Researcher: The target is a CSD domain-containing protein from Vibrionaceae: MISHTGIIRSYNPTNRTGLITCDLGGDIRFFGANIASQGQPVSGSLVEFDMDDSSNSLQAVKIRFV

The starting minibinder is: MSRAEFYREAAEIYKKLKKFSSRREREMIVELLVLMKELGLEDELEEFIKEAENAESSEQVNDVNFKIFEIIRKENPRALRRFLREIAEKLKSQ

Modeller: All structures and binding outcomes here are computed predictions rather than measurements.

Researcher: Binder R73, on helix 4, sits near another positive charge, target R9. What does R73->E do?

Modeller: The variant ranks lower, so the start remains the running best. No reliable binding arrangement emerges, and the contacts don't explain why removing an apparent repulsion hurts.

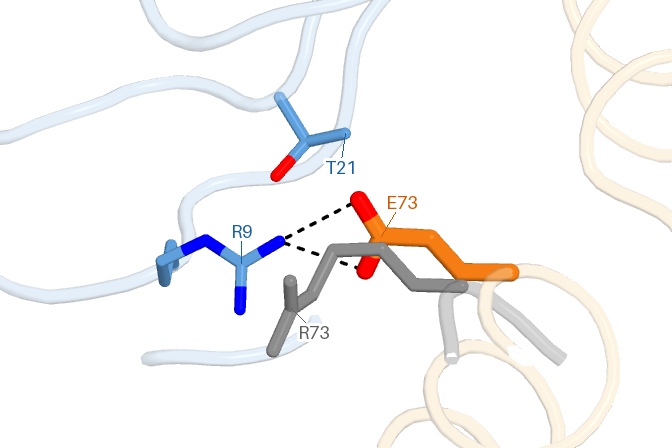
R73->E is shown with the old side chain gray, the new one orange, and target R9 and T21 blue. These views use one predicted model apiece and draw its polar contacts as dashes; the text counts only contacts that most of the models share.

Researcher: Binder N62, on the same helix, hydrogen-bonds to the backbone of target S43 and lies against G44. What about N62->D?

Modeller: The predicted effect is strongly negative, and the binder's placement becomes uncertain. Aspartate keeps the shape, but probably cannot supply the hydrogen-bond donor this target loop needs.

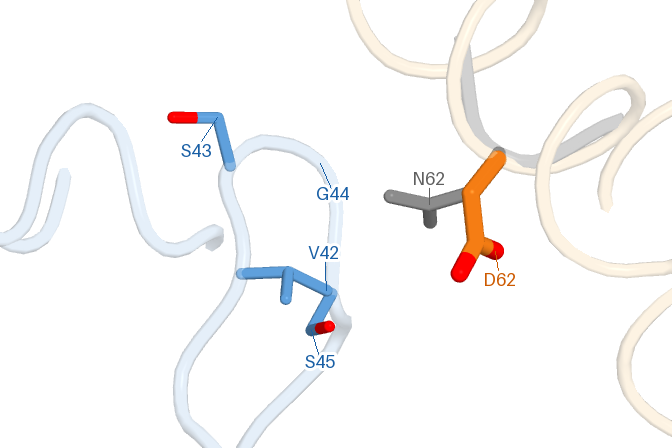
N62->D is laid onto the earlier pose beside target S43 and G44.

Researcher: On helix 5, binder L80 only grazes target T21. How does L80->F fare?

Modeller: It ranks higher and becomes the running best. The ring rests against target T21, plausibly filling space that leucine leaves open. Binder R24 gains a hydrogen bond to the backbone of target V66, binder N62 makes a new one to target S43, and binder F66 reaches target I7. Binder R81, L84 and A88 lose contact with target L24, G6 and E48, respectively.

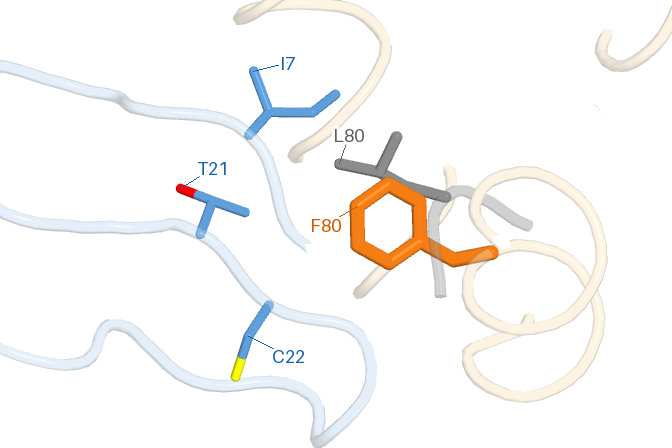
L80->F appears with target I7, T21 and C22.

Researcher: With F80 in place, binder N62 hydrogen-bonds to target S43. What happens with N62->H?

Modeller: That variant ranks far lower. Histidine touches target V42 instead of bonding to S43. Among other shifts, binder R24 and R73 lose hydrogen bonds to the target backbone. The ring may be unable to reproduce asparagine's geometry.

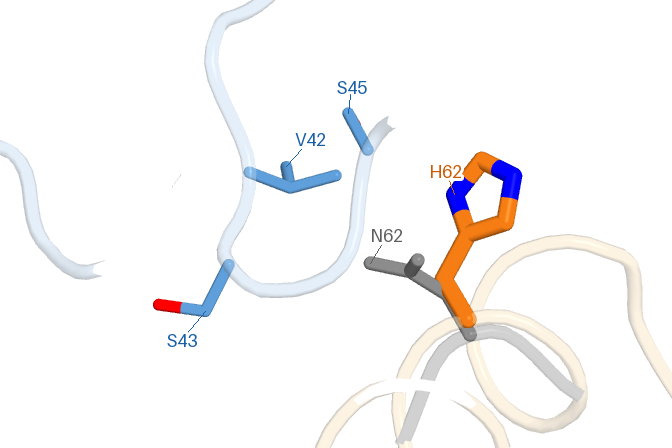
N62->H is shown near target V42, S43 and S45, with the old binder laid onto the new pose.

Researcher: And N62->Q, which keeps the amide group of the residue bonding to target S43?

Modeller: It also ranks far lower, with no dependable model of the complex. The extra methylene probably puts the amide out of position.

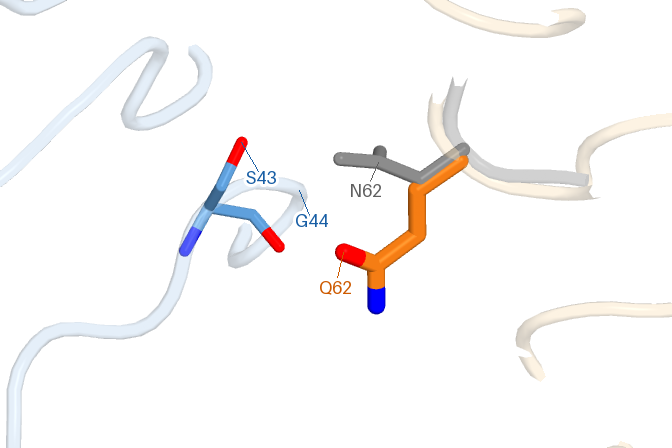
N62->Q is overlaid on the earlier pose beside target S43 and G44.

Researcher: Binder F66, on helix 4, lies against target I7 and R9. What does F66->D give?

Modeller: A large negative predicted effect, and the binder cannot be placed reliably. Aspartate could in principle pair with target R9, but that apparently cannot replace a ring covering the strand.

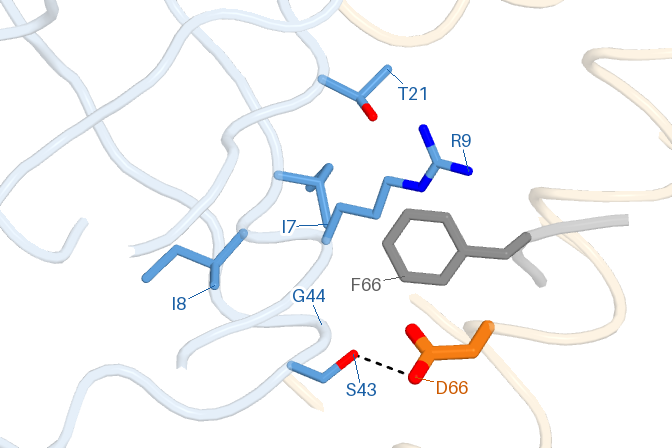
F66->D is shown with target residues including I7 and R9.

Researcher: What if F66->V puts a smaller hydrophobic residue at that contact with target I7 and R9?

Modeller: It ranks far lower too, again without a clear binding arrangement. Hydrophobicity alone seems insufficient, perhaps because valine lacks the ring's reach and flat surface.

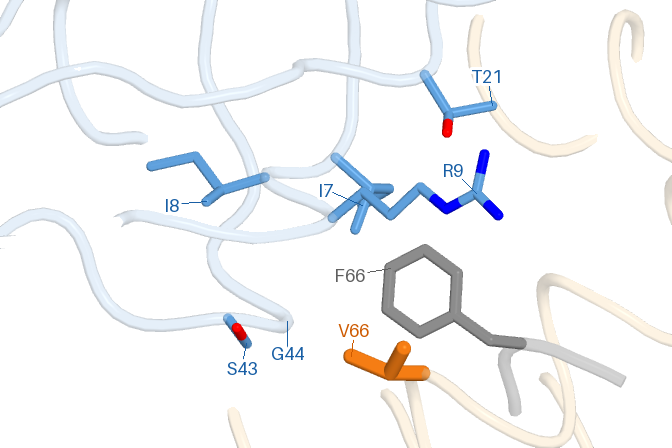
F66->V appears near target I7, R9 and S43.

Researcher: Binder R81, on helix 5, rests against target D23. How does R81->H compare?

Modeller: The predicted effect is strongly negative. Histidine still touches target D23, while binder A88 loses contact with target V66. Being shorter and mostly neutral, histidine probably suits the acidic loop less well.

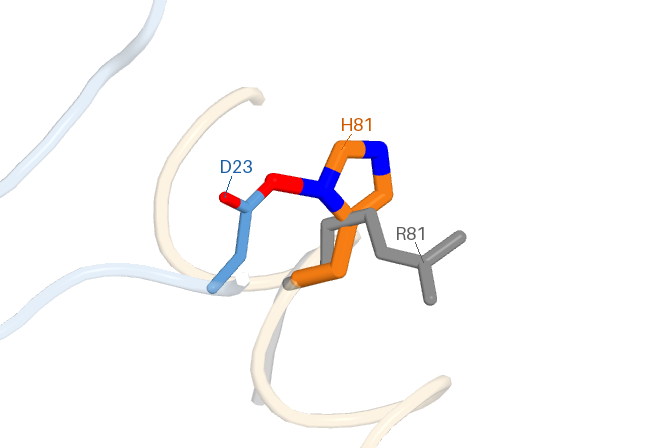
R81->H is drawn beside target D23.

Researcher: Further along that helix, binder L84 touches target T5, I7 and D23. What comes of L84->Y?

Modeller: The variant ranks far lower and has no trustworthy docked arrangement. Tyrosine may be too bulky for the space leucine occupies.

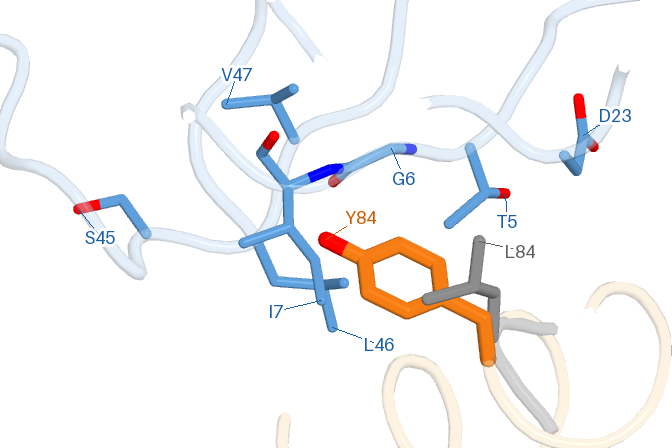
L84->Y is laid onto the earlier pose near target T5, I7 and D23.

Researcher: And L84->F, offering those same target residues a ring without the hydroxyl?

Modeller: Again the predicted effect is strongly negative and the placement uncertain. That points to the ring's size or shape, rather than the hydroxyl, as the likely trouble.

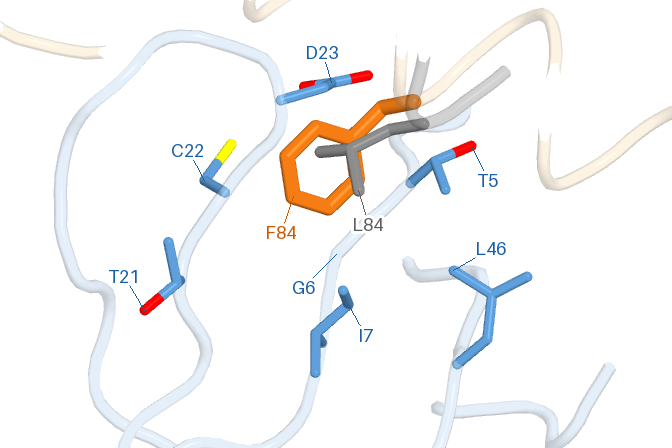
L84->F appears among target residues including T5, I7 and D23.

Researcher: Binder E70, on helix 4, forms a salt bridge with target R9. What does E70->D do?

Modeller: The predicted effect is positive, so the running best now carries F80 and D70. The salt bridge persists, while binder A88 loses contact with target V66. A shorter acid may give up less flexibility on pairing, though the contacts alone don't explain the gain.

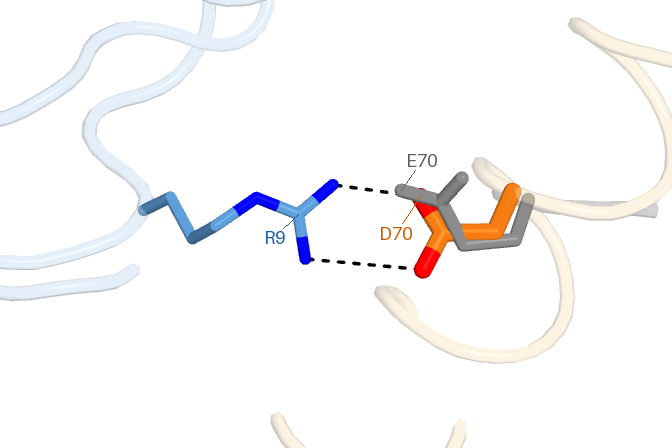
E70->D is shown beside target R9.

Researcher: Binder E25, on helix 2, has no consistent contact with the target. What about E25->Q?

Modeller: It ranks lower. Glutamine makes no lasting contact either, so the interface offers no explanation. The charge might matter within the binder itself.

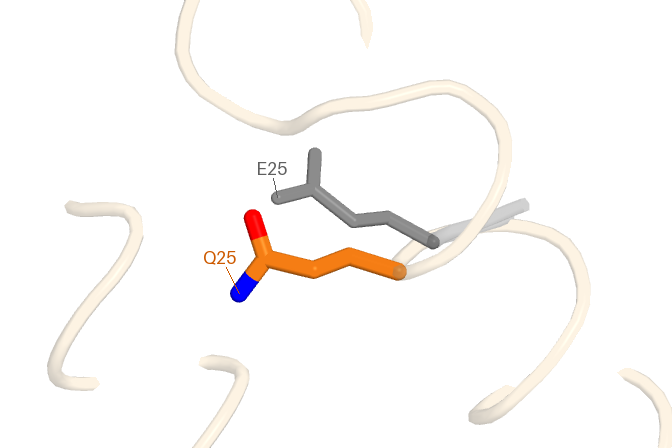
E25->Q is shown with no target residue close enough to draw.

Researcher: Binder F80 sits against target T21. How does F80->S turn out?

Modeller: It ranks far lower than the running best. Serine keeps no regular contact with the target. Binder F69 shifts from target I7 to T21, binder L84 picks up target C22, and binder R24 moves its hydrogen bond from the backbone of target V66 to that of G44. Removing the ring probably leaves a gap that these adjustments cannot fill.

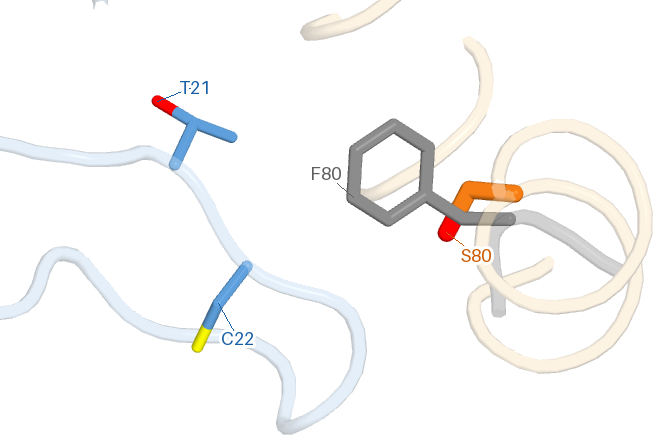
F80->S appears with target T21 and C22.

Researcher: F66->Y adds a hydroxyl to the binder ring covering target I7 and R9. What is the result?

Modeller: The predicted effect is strongly negative, with no well-defined complex. The hydroxyl at the ring's tip may collide with the target or be buried without a partner.

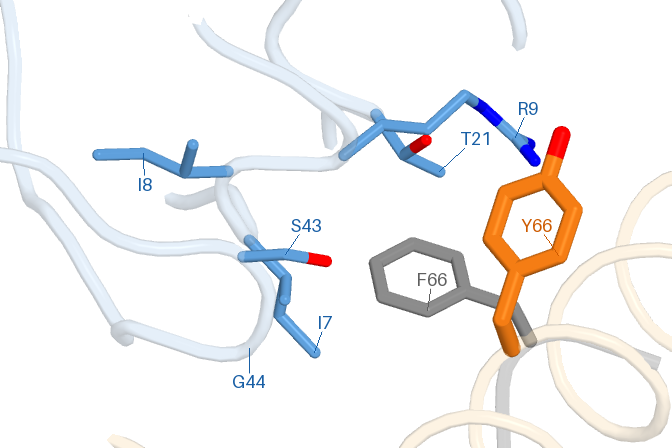
F66->Y is overlaid on the earlier pose near target I7, R9 and S43.

Researcher: And F66->W, at that same contact with target I7 and R9?

Modeller: The ranking is essentially unchanged, so F66 stays. Tryptophan keeps those contacts, adds target I8 and T21, and hydrogen-bonds to target S43. Binder R73 switches its hydrogen bond from the backbone of target G26 to that of G25. A larger ring apparently fits, perhaps because its polar group finds a partner where tyrosine's might not.

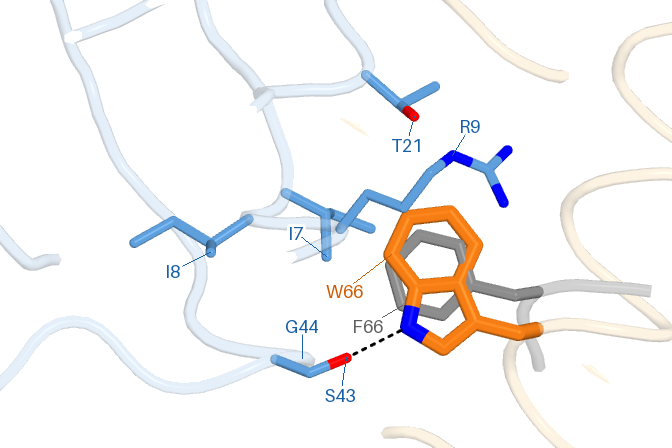
F66->W is drawn with target residues including I7, I8, R9, T21 and S43.

Researcher: Returning to binder N62 and its hydrogen bond with target S43, what does N62->Y do?

Modeller: This replacement ranks far lower. Tyrosine lies against target S43 and G44 without the hydrogen bond, suggesting that merely covering the loop is a poor substitute.

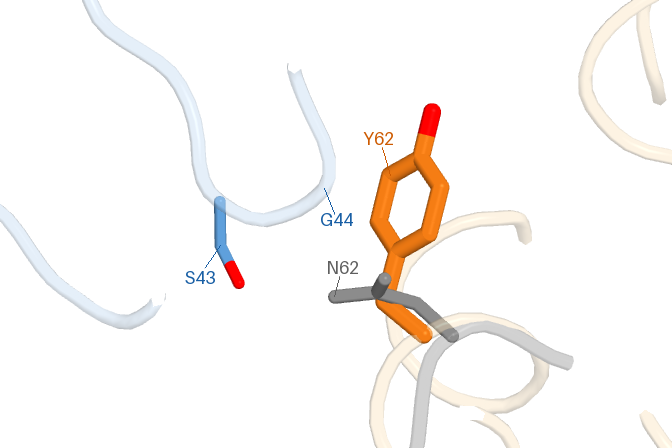
N62->Y appears beside target S43 and G44.

Researcher: Binder Q60, on helix 4, makes no sustained target contact. How does Q60->E compare?

Modeller: The predicted effect is about neutral, and the replacement isn't kept. Binder A88 regains contact with target V66, but glutamate stays off the interface, which probably explains the indifference.

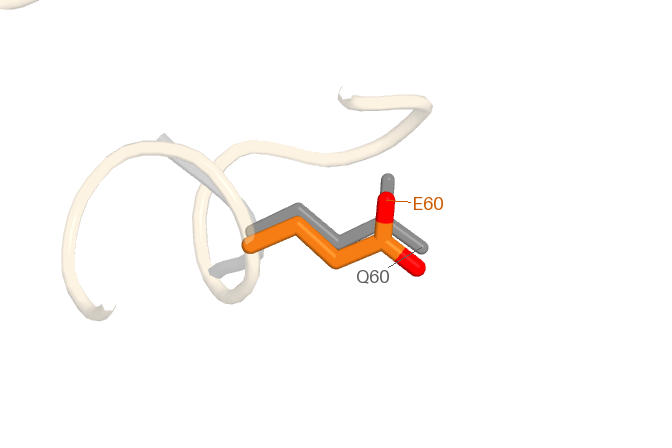
Q60->E is shown without any target residue in drawing range.

Researcher: Binder R85, on helix 5, just brushes target T5. What happens with R85->K?

Modeller: It ranks higher and becomes the running best. Lysine only skims target S3 and T5, while binder A88 regains contact with target V66. The smaller side chain may let the helix settle better, but Q60->E restores that same contact without benefit, so the cause is unclear.

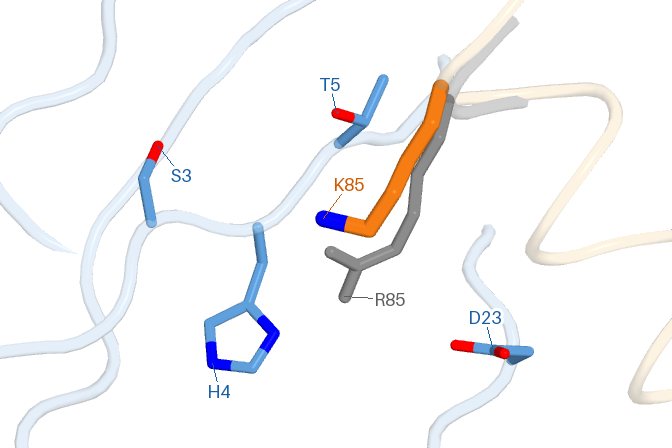
R85->K is drawn with target S3, H4, T5 and D23.

Researcher: Which design is best overall?

Modeller: The one carrying L80->F, E70->D and R85->K. It ranks far higher than the start, and its interface is predicted with confidence. Its sequence is: MSRAEFYREAAEIYKKLKKFSSRREREMIVELLVLMKELGLEDELEEFIKEAENAESSEQVNDVNFKIFDIIRKENPRAFRRFLKEIAEKLKSQ

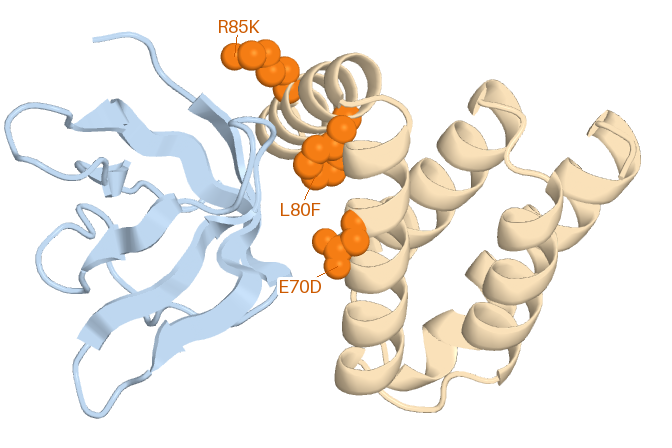
The final complex has the target pale blue, the binder pale orange, and side chains that differ from the start as orange spheres.

Researcher: What does this target want from a binder?

Modeller: The predictions favor closely fitted hydrophobic side chains on helices 4 and 5, covering the target's strands. That means phenylalanine or tryptophan at binder position 66 over target I7 and R9, phenylalanine at 80 against target T21, and leucine at 84 against target T5 and I7. Binder F69, I87 and A88 extend this surface, though they are untested.

Around it, they favor binder N62 bonding to target S43, a short acid at 70 pairing with target R9, arginine at 81 beside target D23, and lysine at 85. Binder R73 is preferred over glutamate and, in the final model, forms a salt bridge with target D27.

They disfavor aspartate, glutamine, histidine or tyrosine at binder position 62, small residues or tyrosine at 66, serine at 80, histidine at 81, aromatic rings at 84, and glutamine at 25.